The target is a DUF1801 domain-containing protein from Ruoffia, and the binder is a three-helix minibinder of 69 residues.

Target sequence: MATVKTDTTFEVYLNELDEKDQDTIIRLDQMLTKQFGRDNRNIWEGKFWGGSQQQIIGYGEIPIKGKTDETWFMVGLARQKAYFSLYVNAVEDKAYLAKKYQDQLGKVKVDSSSISFKQFDDIDLPTLEKVFNIAYRQWLKIKQ

Starting binder sequence: GEDDFRDARVQAFFFLLRQFRERIEELAKNGGSPETIRNEFRPAYIQIYIFSYLASLEEEEEEEEEEEQ

Predicted structure:
């Protein structure tokens, strides 16, 4: 029931997707690992936000103060049933980056911290790269 | 009251709590323990915590920059 970081590998996650979806995940992963590094990528599993069981690729582990073993991810990436989701927990001017940059991100749907889209070409890549860089820099400040 | 809510972080927190009230009541009706209910909403709580923490860091950095100028 709880969401947890797992030992599932990125390759195992990819092998469950068709080729077109693999390509999109790989390209987004390359953008994220360019900043966060492969050593800071983990597969998370569980029921997120009270919904169905799913897997999320997490980048940048964040310690949750006051709890012994709780952590979270700065950026999440998932293939949903009919779309892809990015979850960006970085904040600027008291708003999630997804919300702040929503008009520049391309053909996306933004809800709270999430950016949803159907295909890789829906995204404005320069803006997404900026969003990932800001998230990475904030992660560097709080990862301890 | 609401006059005390000067922080958008606190307002977002209360909004999220109201959003989940119906689900919490449903779980309690079905015999859900407090622990089960907390685990159901843990991801939402964690994200609110992270939001609040990052907003606080942004505020401290702005204050430090103003003092240096």
């Amino acid at each position: 029931m709880a969401t947890v970081k797992t030992d599932t590998t990125f390759e195992v996650y990819l092998n469950e997707l068709d080729e077109k979806d693999q390509d999109t995940i790989i390209r987004l992963d390359q953008m994220l690992t360019k900043q966060f590094g492969r050593d800071n990528r983990n597969i998370w599993e569980g029921k997120f936000w009270g919904g169905s069981q799913q897997q999320i690729i997490g980048y940048g582990e964040i310690p949750i103060k006051g709890k012994t073993d709780e952590t979270w991810f700065m950026v999440g990436l998932a293939r949903q049933k009919a779309y892809f989701s990015l979850y960006v927990n970085a904040v600027e001017d008291k708003a999630y980056l997804a919300k702040k940059y929503q008009d520049q991100l391309g053909k996306v749907k933004v809800d709270s911290s999430s950016i949803s889209f159907k295909q890789f070409d829906d995204i404005d890549l320069p803006t997404l790269e900026k969003v990932f860089n800001i998230a990475y820099r904030q992660w560097l400040k709080i990862k301890q | 009251g609401e006059d005390d809510f000067r922080d958008a972080r606190v307002q977002a927190f209360f909004f999220l709590l109201r959003q989940f009230r119906e689900r919490i009541e449903e779980l309690a009706k079905n015999g859900g323990s407090p622990e089960t209910i907390r685990n159901e909403f843990r991801p939402a709580y964690i994200q609110i915590y992270i939001f609040s923490y990052l907003a606080s860091l942004e505020e401290e950095e702005e204050e430090e920059e103003e003092e240096e100028q």

Every structure and every binding effect described here is computed; none has been measured in the laboratory.

The first mutant carries F51M/L57I/E61D, three edits along helix 3 of the binder. Effect on affinity, F51M/L57I/E61D: detrimental, by prediction, so the baseline remains the starting design. In that baseline, F51 lies against the target's V91, K94, A95 and Y96, L57 only grazes I142, and E61 forms a salt bridge with K141. None of the three new side chains is placed with confidence. Losing the broad aromatic face of F51 may be part of the cost, but the edits come together and no single one can be blamed.

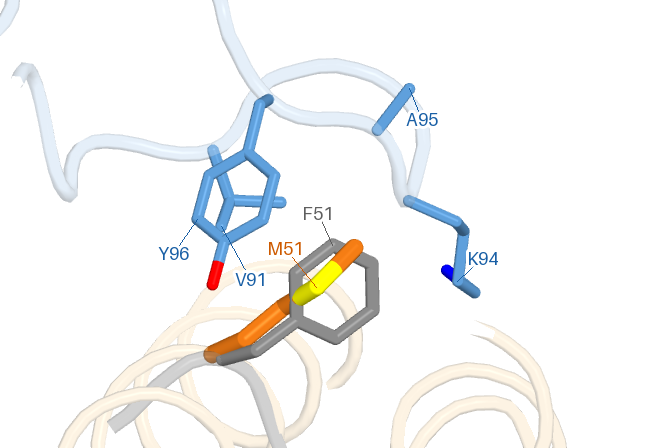
Close-up of F51M, with the old side chain in gray, the new one in orange and the target's V91, K94, A95 and Y96 in blue. Only one of the repeated predictions is pictured each time, with dashes for its possible hydrogen bonds; a bond that most other predictions lack is treated as absent in the text.

The next mutant has one edit, E59D, also on helix 3. With E59D, predicted binding holds steady, and the baseline is unchanged. E59 makes a salt bridge with the target's K94, on a strand at the edge of the site. Aspartate keeps the negative charge on a shorter side chain, and the model does not settle where it points. Keeping the charge may be enough here, or this salt bridge may contribute little; the prediction can't separate the two.

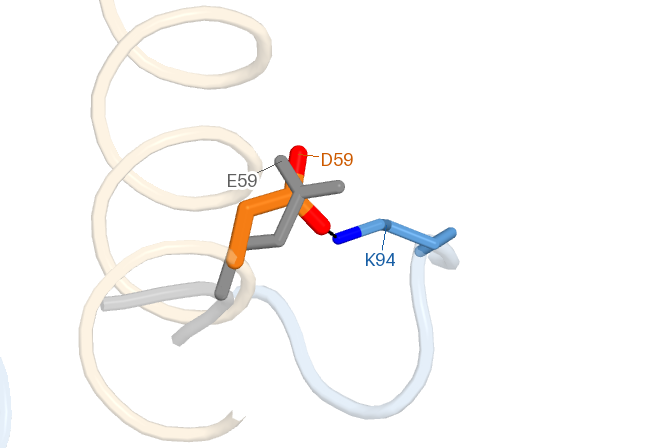
Close-up of E59D beside the target's K94.

One helical turn or so from the end of the contact region, E61 is edited alone: E61Q. Tried E61Q; binding to the target holds steady, per model, and the edit is not carried forward. E61 pairs with K141, on a helix of the target. Glutamine is about the same size but uncharged, and it keeps no lasting contact with the target. The likely reading is that this salt bridge, out at the periphery, adds little to the modelled affinity.

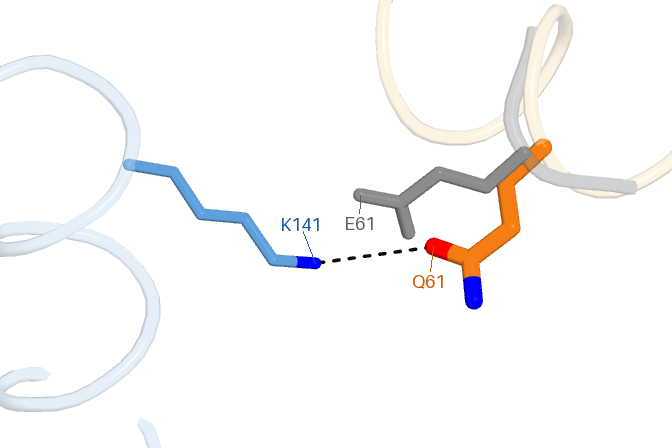
Close-up of E61Q beside the target's K141.

L57F follows, again a single edit on helix 3. L57F likely disfavors complex formation, so the baseline keeps its leucine. L57 makes only slight contact with the target's I142. Phenylalanine is larger and could in principle reach further across that helix, yet its position is not predicted with confidence. The extra bulk may be hard to accommodate, though the contacts themselves don't show why the mutant loses ground.

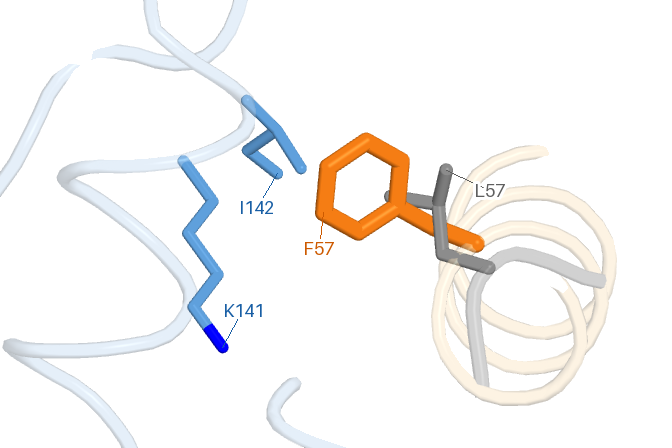
Close-up of L57F near the target's K141 and I142.

P43L changes a residue near the start of helix 3, facing the target's strands. The P43L variant is built from the baseline. Toward the target, it is the stronger binder by prediction, and it becomes the new baseline. P43 sits against F48 and W72; L43 keeps both and adds W49. Leucine is a larger, greasier side chain than proline, which probably suits this aromatic patch. Elsewhere, A8 now rests on K94, F15 touches S112, and Q19 hydrogen-bonds to S112.

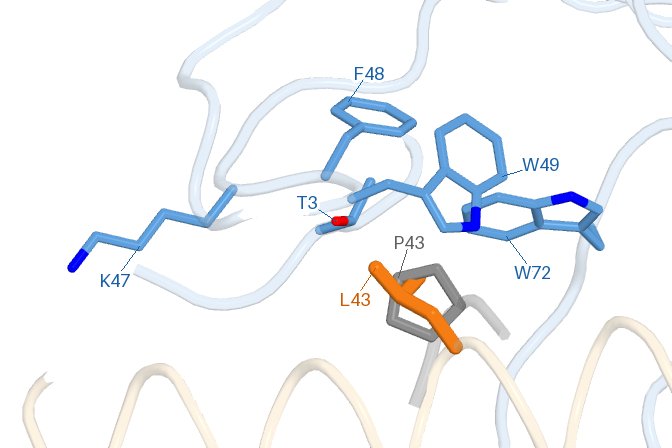
Close-up of P43L, with the target's T3, K47, F48, W49 and W72.

The next mutant combines F15L/R23Y on helix 2 with L43N on helix 3. Effect on affinity, F15L/R23Y/L43N: strongly detrimental, by prediction, and the baseline keeps all three original residues. There, F15 contacts S112, R23 lies along W49, and L43 covers F48, W49 and W72. None of the replacements is confidently placed. Asparagine puts a polar group where leucine met aromatic rings, a plausible source of trouble, but this mutant can't apportion the large loss among its edits.

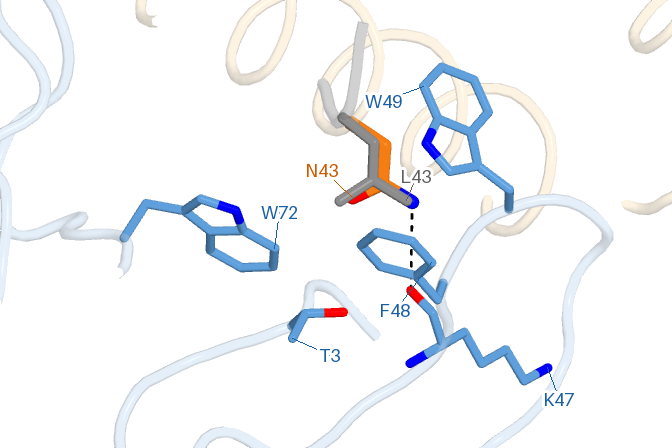
Close-up of L43N, with the target's T3, K47, F48, W49 and W72.

F15E returns to helix 2 with a single edit. With F15E, predicted binding improves, and glutamate is carried forward. This is hard to read from the interface: F15 touches S112, in a target loop, while E15 loses that contact and brings its negative charge close to D111, which is also negative. Two like charges should repel, if anything. The contacts therefore don't explain the gain.

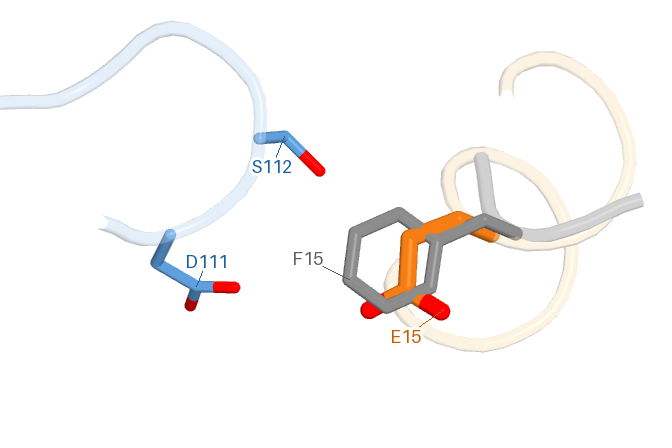
Close-up of F15E near the target's D111 and S112.

The mutant after that carries F20A on helix 2 and Y53K/E62Q on helix 3. Tried F20A/Y53K/E62Q; binding to the target rises, per model, and all three edits enter the baseline. F20 has no steady contact with the target, and neither does A20. Y53 lies on I142, and K53 still does, presumably through the carbon chain of the lysine. E62 gives up a salt bridge with K94 when it becomes glutamine. Nearby, L54 gains contact with Q138, and E15 is no longer crowded against D111. Either of those shifts might help, but the gain belongs to the set, not to any one edit.

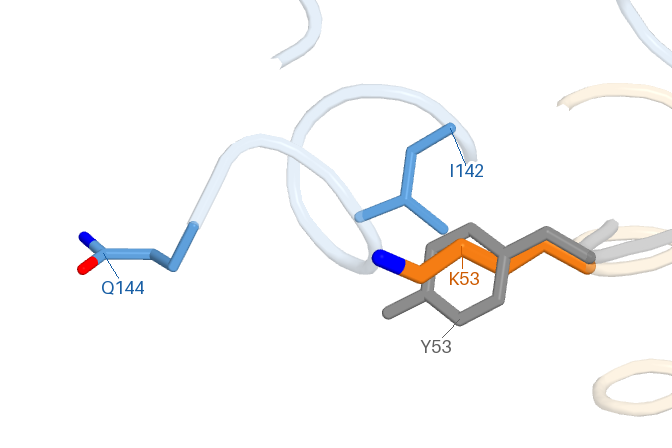
Close-up of Y53K near the target's I142 and Q144.

R23Y is now tried alone. R23Y likely disfavors complex formation, so arginine stays in the baseline. On helix 2, R23 lies across W49 and G50 of the target. Y23 covers the same two residues and even adds a hydrogen bond to the backbone of G50. Other contacts fall away: Q19 with S112, L27 with G50, and T36 with K47. The tyrosine's own contacts look adequate, so the cost may lie in this loosening around it, though that is only an inference.

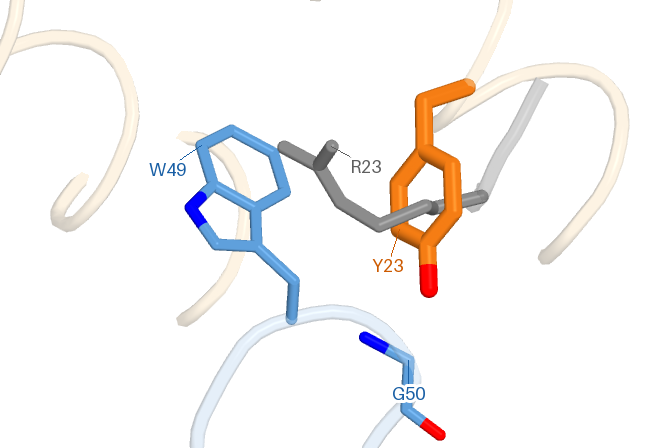
Close-up of R23Y against the target's W49 and G50.

Three helix 3 edits come next: E40K/Y49H/E58R. The E40K/Y49H/E58R variant is built from the baseline. Toward the target, it is by far the weaker binder in the prediction, and none of the edits is kept. E40 rests on W49 and hydrogen-bonds to the backbone of G50 and G51; K40 scarcely meets W49. E58 rests on E92 and hydrogen-bonds to the backbone of D93 and K94; R58 holds nothing steadily, even though it removes a negative charge from beside D93. H49, by contrast, keeps Y49's contacts with I64 and K65 and adds a hydrogen bond to the backbone of K65. Losing the two glutamates' hydrogen bonds is the likelier cause, but the edits aren't separated.

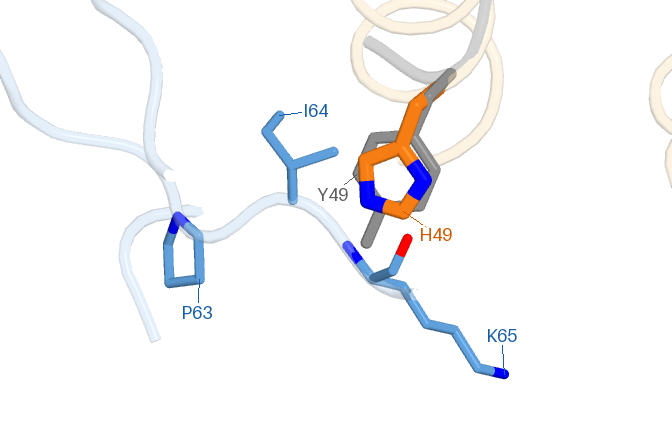
Close-up of Y49H, with the target's P63, I64 and K65.

The following mutant joins L16N on helix 2 to L54T/E58K on helix 3. Effect on affinity, L16N/L54T/E58K: detrimental, by prediction, and the baseline stands. L16 lies on Y96, which N16 hardly reaches. L54 fills a pocket formed by M74, A90, V91, Q138 and I142; T54 keeps only V91. K58 gains a salt bridge with D93 but gives up E58's hydrogen bonds to the backbone of D93 and K94. The smaller, more polar threonine probably leaves that pocket underfilled, although the other two edits may share the cost.

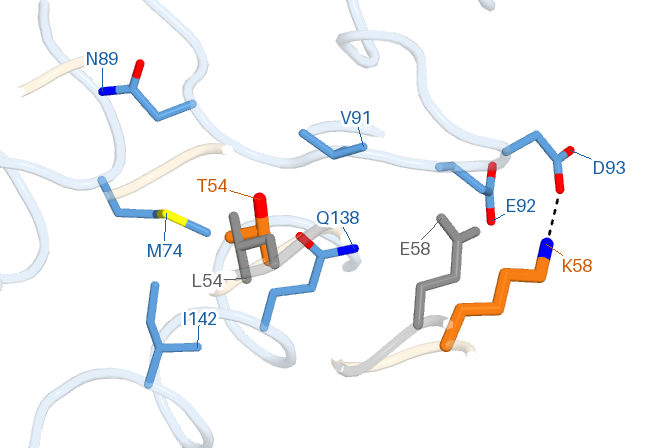
Close-up of L54T and E58K, with the target's M74, N89, V91, E92, D93, Q138 and I142.

Y45R is a single edit early in helix 3. With Y45R, predicted binding holds steady, and the baseline keeps tyrosine. Y45 sits on I64 and hydrogen-bonds to the backbone of K65. R45 drops both in exchange for a salt bridge with E70, on a neighboring strand. The two sets of contacts appear to offset each other: an aromatic contact is traded for a pairing of opposite charges.

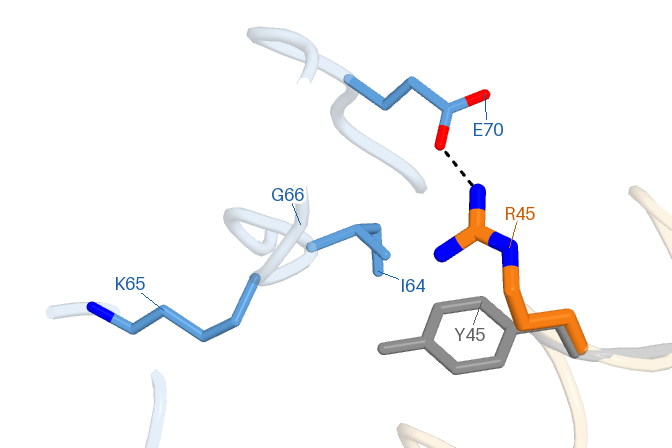
Close-up of Y45R, with the target's I64, K65, G66 and E70.

L16I makes a small change on helix 2, swapping one branched aliphatic side chain for another. Tried L16I; binding to the target rises, per model, and isoleucine joins the baseline. Its contacts don't explain why. L16 rests on Y96, while I16 only brushes it. Hydrogen bonds from E40 to the backbone of G51, from R42 to T3 and from Q47 to W49 also disappear, with only a packing contact between R42 and T3 in return. What can be said is that position 16 stays hydrophobic.

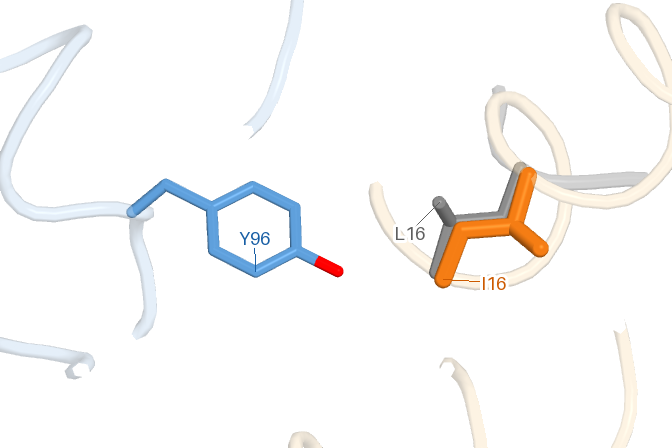
Close-up of L16I beside the target's Y96.

R23Y is tested again, now on the baseline with I16. R23Y likely disfavors complex formation in this setting too, and R23 is retained. Y23 again covers W49 and G50, as the arginine does, this time without the added hydrogen bond. A20 moves onto W49 and N39 onto A2, while R42 loses its contact with T3. Tyrosine lacks arginine's positive charge and long, flexible chain, which may matter here, but the listed contacts don't settle it.

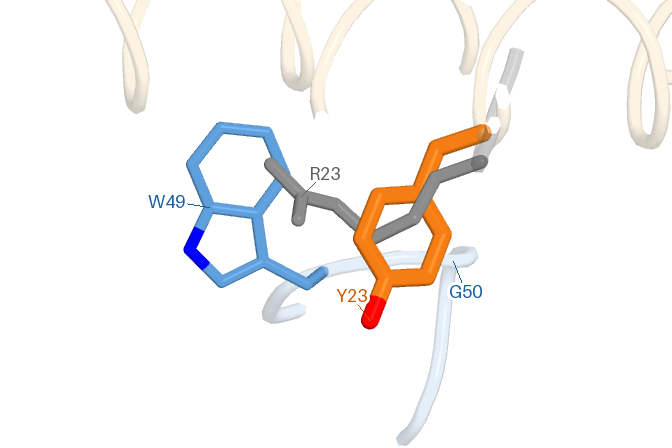
Close-up of R23Y against the target's W49 and G50, on the baseline carrying I16.

F5Q is the one edit on helix 1. The F5Q variant is built from the baseline. Toward the target, it is neither stronger nor weaker by prediction, and F5 stays. Neither phenylalanine nor glutamine has a steady contact with the target at this position, so a neutral result is unsurprising: the side chain lies outside the interface.

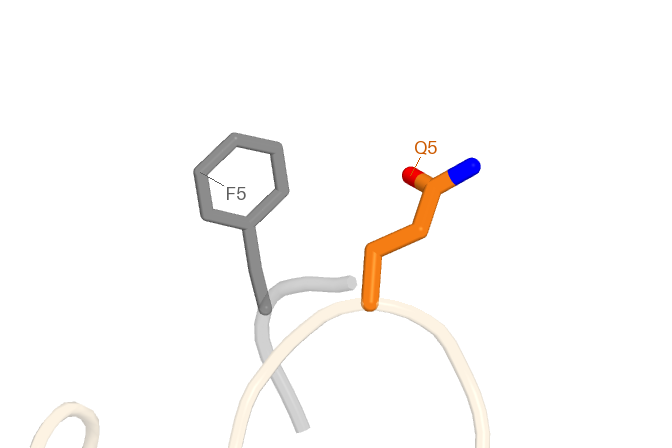
Close-up of F5Q, where no target residue is near enough to be drawn.

L54H goes back to the middle of the helix 3 contact surface. Effect on affinity, L54H: detrimental, by prediction, so leucine remains. H54 still touches M74, A90, V91, Q138 and I142, and it gains hydrogen bonds to Q138 and to the backbone of N89. On contacts alone it looks richer than L54. The likely penalty is polarity: histidine places a polar ring in a pocket lined largely by hydrophobic side chains, and the new hydrogen bonds don't seem to repay that.

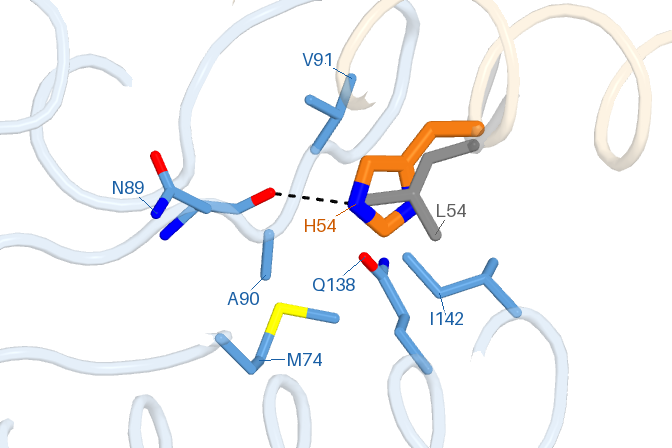
Close-up of L54H, with the target's M74, N89, A90, V91, Q138 and I142.

The last mutant tests Y45R on the baseline with I16. With Y45R, predicted binding again holds steady, and the edit is not adopted. The exchange is the familiar one: Y45 gives up its packing on I64 and K65 and its hydrogen bond to the backbone of K65, and R45 takes up a salt bridge with E70. The position seems to tolerate either an aromatic or a positively charged side chain.

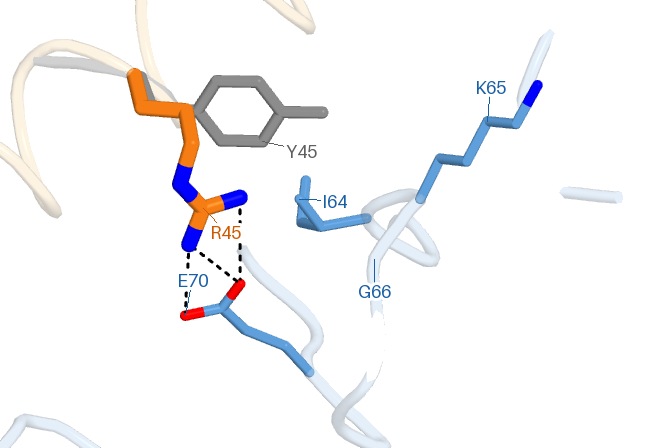
Close-up of Y45R, with the target's I64, K65, G66 and E70, on the baseline carrying I16.

The overall best is therefore the L16I mutant, which also carries P43L, F15E, F20A, Y53K and E62Q. Its predicted binding is far better than the starting design's, and its modelled interface is confident.

Final binder sequence: GEDDFRDARVQAFFEILRQARERIEELAKNGGSPETIRNEFRLAYIQIYIFSKLASLEEEEQEEEEEEQ

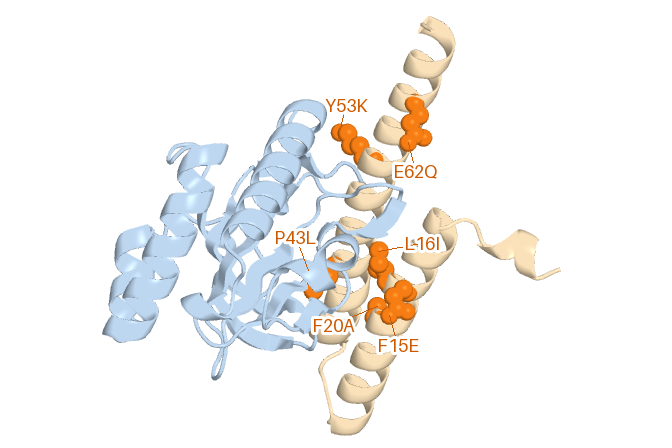
The whole final complex, with the target in pale blue, the binder in pale orange and the side chains that differ from the start as orange spheres.

What the predictions favor for this target is a helix with a hydrophobic face and polar side chains around its rim. The center is the target's patch of F48, W49, I62, I64 and W72, met by the binder's L43, I46 and I50. Position 43 wants a sizeable aliphatic side chain: leucine improves on proline, and asparagine appears only in a mutant that fares far worse, alongside two other edits. I46 and I50 are never varied, so their importance is inferred from contacts alone.

Further along, L54 fills the pocket of M74, A90, V91, Q138 and I142. Leucine is favored there; histidine alone weakens predicted binding, and threonine does so in company. F51 covers V91, K94, A95 and Y96, and its aromatic ring is worth keeping, though methionine is tried only within a triple edit. L57 also seems best left alone, since phenylalanine is unfavorable by itself and isoleucine is unfavorable in combination.

Around the rim, R23 over W49 and G50 is preferred to tyrosine in both single-edit tests. E40 and E58 hydrogen-bond to the target's backbone, and the mutants that reverse their charge all lose ground, always with other edits present. Y45 can become arginine, and E59 and E61 can be softened, at no predicted cost. On helix 2, position 16 favors isoleucine over leucine and position 15 favors glutamate over phenylalanine, for reasons the contacts leave open.

The things to avoid, then, are polar side chains in the hydrophobic pockets, the loss of glutamates that hold the target's backbone, and the assumption that an added hydrogen bond or salt bridge must help: H54, K58 and the first Y23 each gain one, in mutants that are still predicted to bind less well.